Reading a Nanobody Interface on a Gamma-Glutamylcyclotransferase Family Protein

The surface this nanobody covers is mostly loops and helices, with acidic, aromatic and aliphatic side chains close together. It belongs to a gamma-glutamylcyclotransferase family protein from Spirochaetia. All structures and outcomes here are computed, and real binding may differ.

Target sequence: MHTVFVYGTLKRGFRLHDHMEGARFLAEGVLHGHRMHKITWYPAICADPEYRVYGELFEVDDAILEVLDEVEDRGILYERHLKTVDVLSLNHSGSIEMSEGSGPISEQIQAFVYIYMHPLEDGLIASGRFEK

Starting binder: QVQLQESGGGLEQAGDSLRLSCAASGLTGSVLGMGWFRQAPGKEREFVAYILYIDNRIYYTNSVKGRFTISRDNAKNTVYLQMNSLKPEDTAVYYCARKLSVRIGGRSRPEWYWGQGTQVTVSS

Numbering runs sequentially along each chain rather than by an antibody scheme. The binder's CDR2 meets target residues 39 to 42 and reaches Asp73 and Leu77, its CDR3 faces Glu21, Glu70 and Asp73, and its framework touches Ile76. Every swap is in the binder, and each mutant is compared with the current lead, initially the starting design.

Does glutamate in place of Ile54 make the binder stickier? Yes, it is predicted to be stickier. Isoleucine in this CDR2 position only rests against the target's Trp41. Glutamate keeps that contact and adds a salt bridge to the target's Arg15, the likely source of the gain. This mutant becomes the lead.

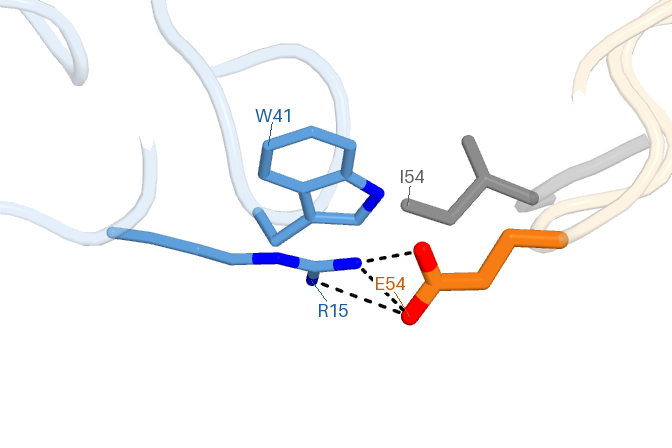
Glutamate in place of Ile54 beside Arg15 and Trp41, with the old side chain gray, the new one orange and target residues blue. Dashes in these pictures mark polar contacts in a single prediction; only those that persist from model to model count as bonds in the text.

True or false: lysine in place of Arg57, asparagine in place of Lys99 and lysine in place of Arg109 together strengthen binding. False; predicted binding gets far weaker, and the mutant cannot be placed reliably on the target. In the lead, Arg57 touches target Ile39, Arg109 is peripheral, and Lys99 bonds to target Asp73 and the Glu70 backbone. Losing lysine's charge is a plausible cause, though not an isolated one.

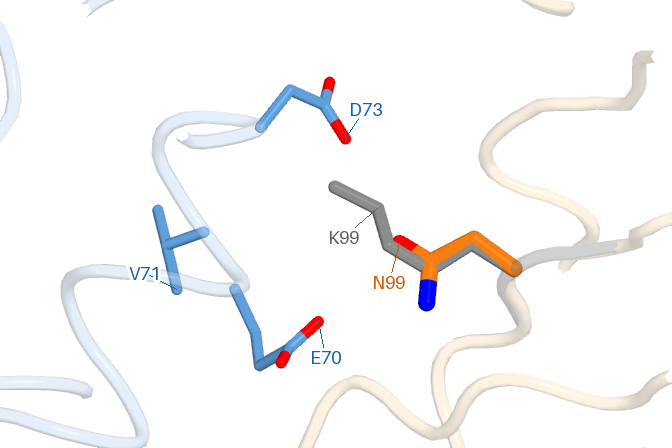
Asparagine in place of Lys99, laid onto the earlier pose near target Glu70, Val71 and Asp73.

How would binding shift with asparagine in place of Leu52 and glycine in place of both Arg57 and Pro110? It would likely weaken sharply. Nonpolar contacts with target Leu77, Ile39 and Val71 disappear, as does Glu54's salt bridge. New hydrogen bonds, from Asn52 to target Tyr42 and from the Gly110 backbone to target Glu70, apparently do not compensate. The glycines may also loosen their loops.

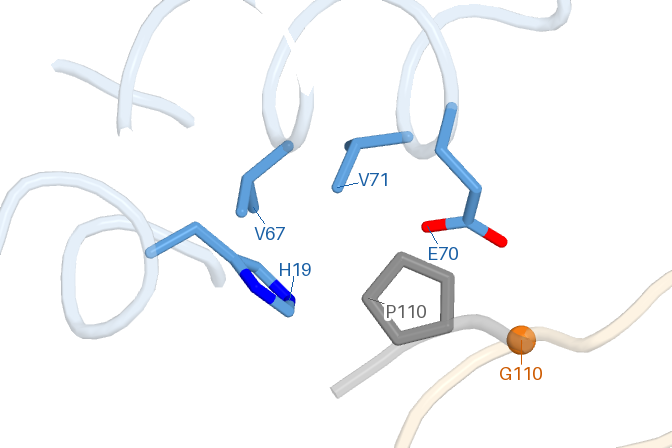
Glycine in place of Pro110, with target His19, Val67, Glu70 and Val71.

What is the outcome of glutamate in place of Asp55 with glutamine in place of Arg107? A predicted reduction in binding. The longer acid keeps the hydrogen bonds to target Thr40 and Tyr42, but neighboring Glu54 comes off target Trp41. In CDR3, a salt bridge to target Glu21 becomes a neutral hydrogen bond. Either change could be responsible.

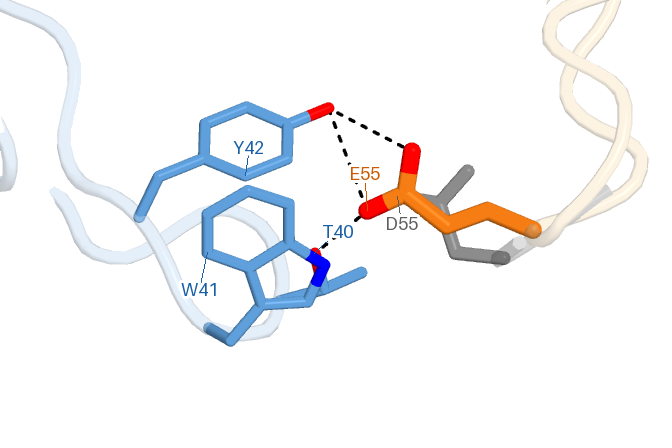
Glutamate in place of Asp55, with target Thr40, Trp41 and Tyr42.

Which binds more tightly, the current lead or a mutant with lysine in place of Glu111 and arginine in place of Trp112? The mutant is predicted to. Tryptophan lies against target Ile76 and hydrogen-bonds to Glu70, whereas arginine forms salt bridges with both Glu70 and Asp73. Position 111 has no lasting contact either way, though reversing its charge may also suit this acidic patch. Both swaps are carried forward.

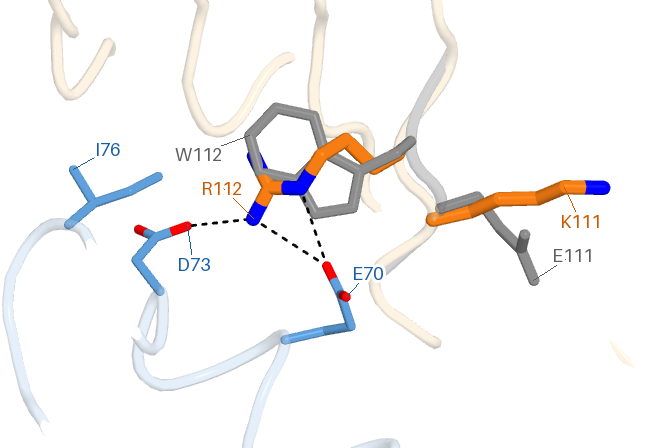
Arginine in place of Trp112 and lysine in place of Glu111, with target Glu70, Asp73 and Ile76.

Do methionine in place of Tyr50 and arginine in place of Lys99 make the binder stickier? No, it is expected to be much less sticky. Methionine still touches target Ile76 but lacks tyrosine's hydrogen bond to Asp73. Arginine keeps lysine's bonds, yet in CDR2 Glu54 loses target Arg15 and Trp41, and Asp55 loses its hydrogen bond to target Thr40. The disturbance seems to spread beyond the swapped sites.

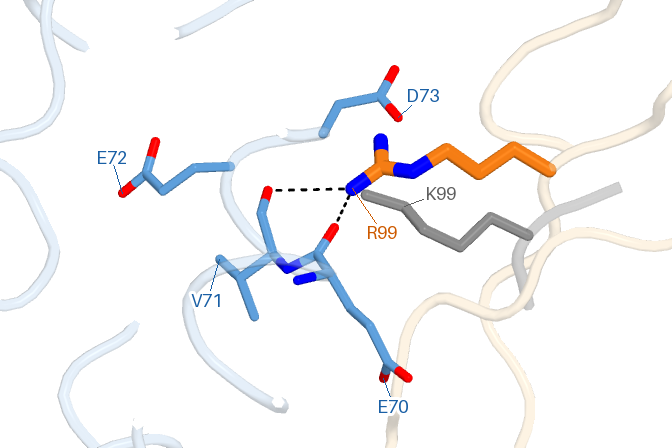
Arginine in place of Lys99, with target Glu70, Val71, Glu72 and Asp73.

True or false: asparagine in place of Ser108 strengthens binding. False; predicted binding is essentially unchanged. Both small polar side chains only graze the target's His19 from CDR3, and the lead keeps serine.

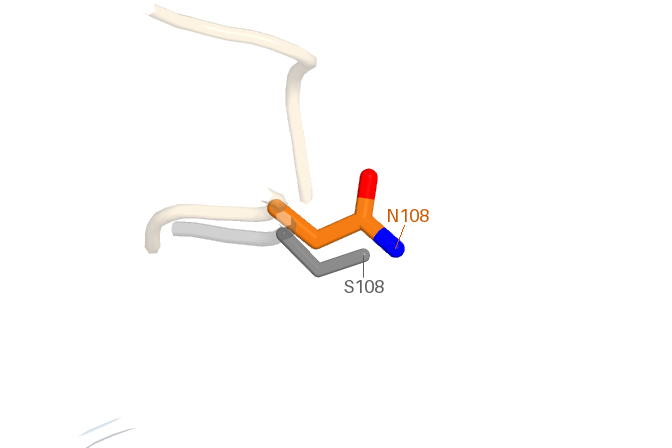
Asparagine in place of Ser108, with no target residue close enough to draw.

How would binding shift with leucine in place of Glu54 and histidine in place of both Tyr59 and Pro110? It would probably weaken greatly. The binder settles into a different pose, with Leu54 away from target Arg15 and Trp41. His59 touches more target residues, including Ile39, Tyr42 and Tyr78, while His110 hydrogen-bonds to target Glu70 but gives up Val67 and Val71. New contacts need not mean a better fit.

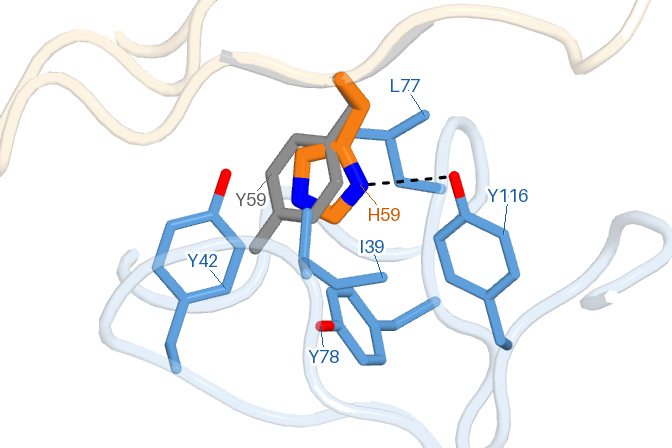
Histidine in place of Tyr59, with the old binder laid onto the new pose beside target Ile39, Tyr42, Leu77, Tyr78 and Tyr116.

What is the outcome of tyrosine in place of Gly29? No meaningful shift is predicted. This CDR1 position makes no consistent target contact even with a large ring attached, so the lead stands.

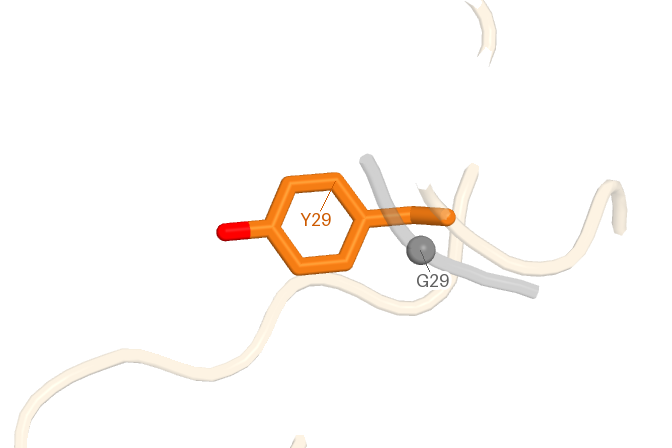
Tyrosine in place of Gly29, with no target residue close enough to draw.

Which binds more tightly, the current lead or a mutant with tryptophan in place of Glu54 and glutamine in place of Arg109? The lead does, by prediction. Tryptophan cannot form a salt bridge with target Arg15 and does not settle on Trp41 either. Glutamine only brushes target Val67, which arginine leans on. Both positions lose contact, so both may contribute.

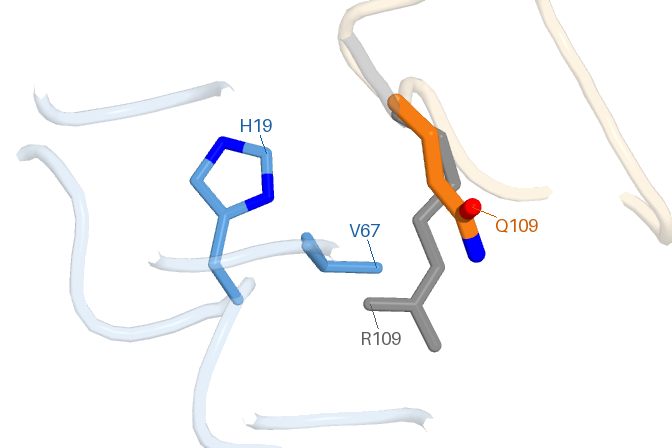
Glutamine in place of Arg109, with target His19 and Val67.

Do leucine in place of Tyr50, aspartate in place of Glu54 and lysine in place of Arg112 make the binder stickier? No, it is modelled as far less sticky. Leucine keeps target Ile76 but loses Asp73. Aspartate hardly reaches target Arg15 or Trp41, and lysine pairs with target Glu70 alone. Every charge is preserved, which suggests that reach and shape matter too.

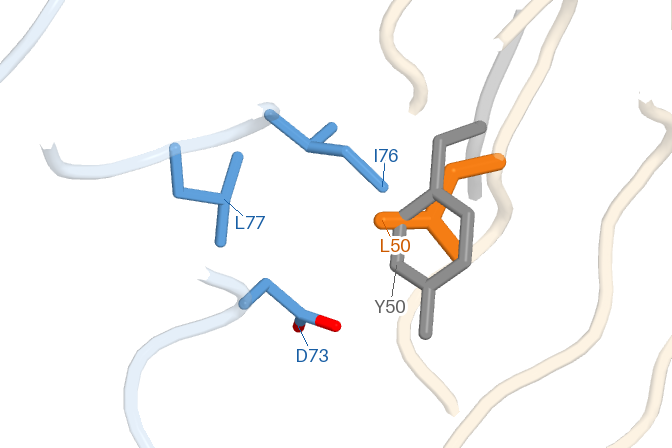
Leucine in place of Tyr50, with target Asp73, Ile76 and Leu77.

True or false: proline in place of Ser30 and alanine in place of both Gly33 and Met34 strengthen binding. True, predicted binding improves. None of these CDR1 positions holds a target contact before or after, so direct contacts do not explain the gain. Elsewhere, Tyr50 picks up target Leu77 and Arg57 picks up target Thr40, perhaps because a stiffer CDR1 supports CDR2. All three swaps join the lead.

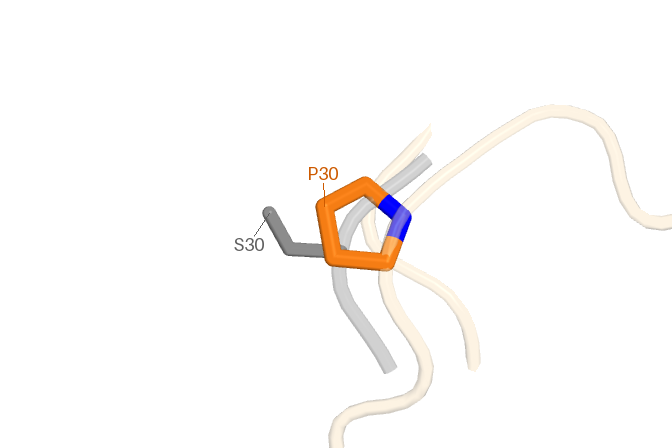
Proline in place of Ser30, with no target residue close enough to draw.

How would binding shift if this lead took on asparagine in place of Ser108? It would probably not shift. The position again only skims target His19, and Arg57 slips off target Thr40 at no evident cost. Serine stays.

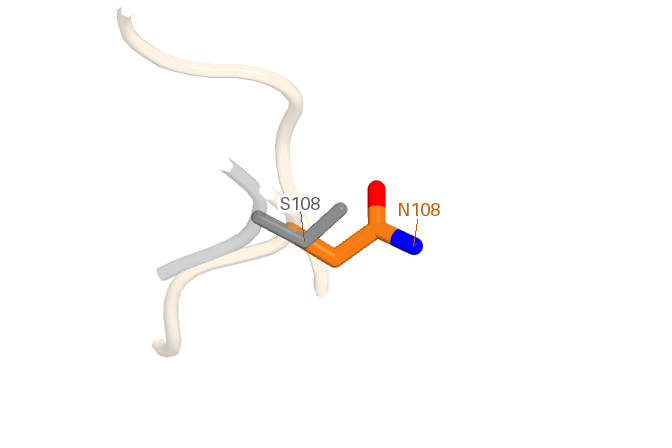
Asparagine in place of Ser108, with no target residue near enough to show.

What is the outcome of arginine in place of Lys99 on its own? A large predicted reduction in binding. Arginine keeps the bonds to target Asp73 and the Glu70 backbone, and adds one to the Val71 backbone. Once again, however, Glu54 loses its salt bridge to target Arg15 and Asp55 its hydrogen bond to target Thr40. The bulkier group may nudge CDR2 out of position. This swap could account for the earlier loss alongside methionine at 50, leaving methionine's own effect unknown.

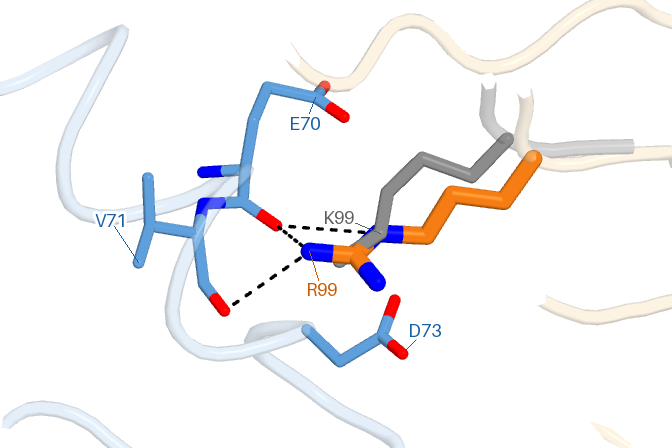
Arginine in place of Lys99, with target Glu70, Val71 and Asp73.

Which binds more tightly, the current lead or a mutant with phenylalanine in place of Leu52 and leucine in place of Tyr59? The lead is predicted to, by a wide margin. Phenylalanine keeps the contact with target Leu77. Tyr59 spans target Leu77, Tyr116 and His118 and hydrogen-bonds to Tyr116, while leucine retains only His118. Asp55 also loses its bond to target Tyr42. The missing tyrosine is the likelier cause, though the swaps are not separated.

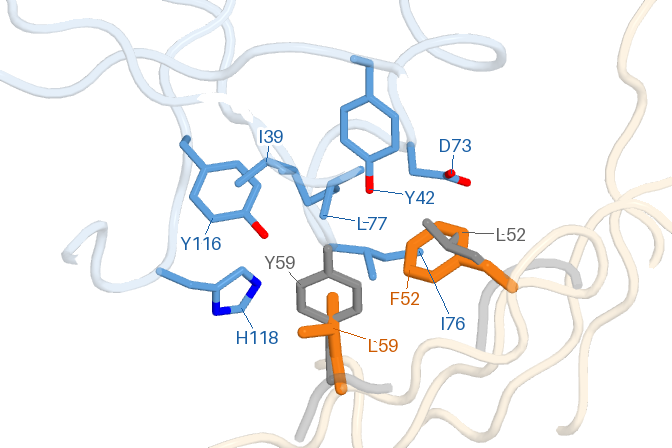
Leucine in place of Tyr59 and phenylalanine in place of Leu52, with target Ile39, Tyr42, Asp73, Ile76, Leu77, Tyr116 and His118.

The best design overall carries Pro30, Ala33, Ala34, Glu54, Lys111 and Arg112. It has a confidently modelled interface and is predicted to bind far better than the starting design.

Final binder: QVQLQESGGGLEQAGDSLRLSCAASGLTGPVLAAGWFRQAPGKEREFVAYILYEDNRIYYTNSVKGRFTISRDNAKNTVYLQMNSLKPEDTAVYYCARKLSVRIGGRSRPKRYWGQGTQVTVSS

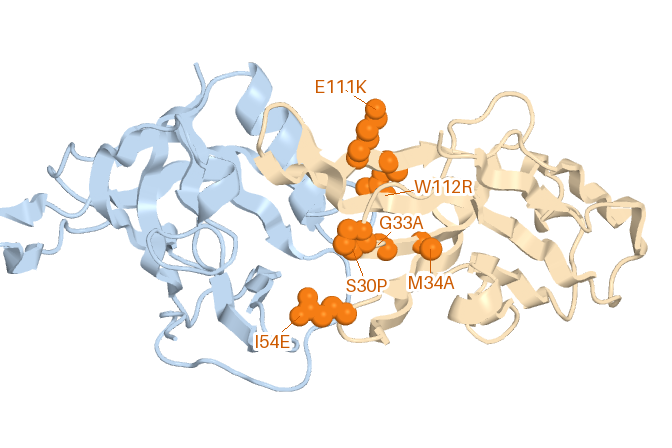
The final complex, with the target pale blue, the binder pale orange and the changed side chains as orange spheres.

The predictions favor a binder that matches this target's charges with side chains of the right reach. The target's Glu70 and Asp73 suit lysine at binder position 99 and arginine at 112, and its Glu21 pairs with arginine at 107. Its Arg15 and Trp41 suit glutamate at 54, while Thr40 and Tyr42 take hydrogen bonds from aspartate at 55. The nonpolar patch at Ile76 and Leu77 is covered by the binder's Phe37, Phe47, Leu52, Tyr50 and Tyr59, with the tyrosines also hydrogen-bonding to target Asp73 and Tyr116, respectively. Binder Pro110 rests on target Glu70 and Val71.

The clearest thing to avoid is arginine at binder position 99. On the weaker evidence of combined swaps, the predictions also disfavor shortening or neutralizing Glu54, replacing either tyrosine, and putting glycines at 57 and 110. The swaps tried at 29 and 108 offer no predicted gain, although the CDR1 changes at 30, 33 and 34 suggest that residues outside the interface can still help.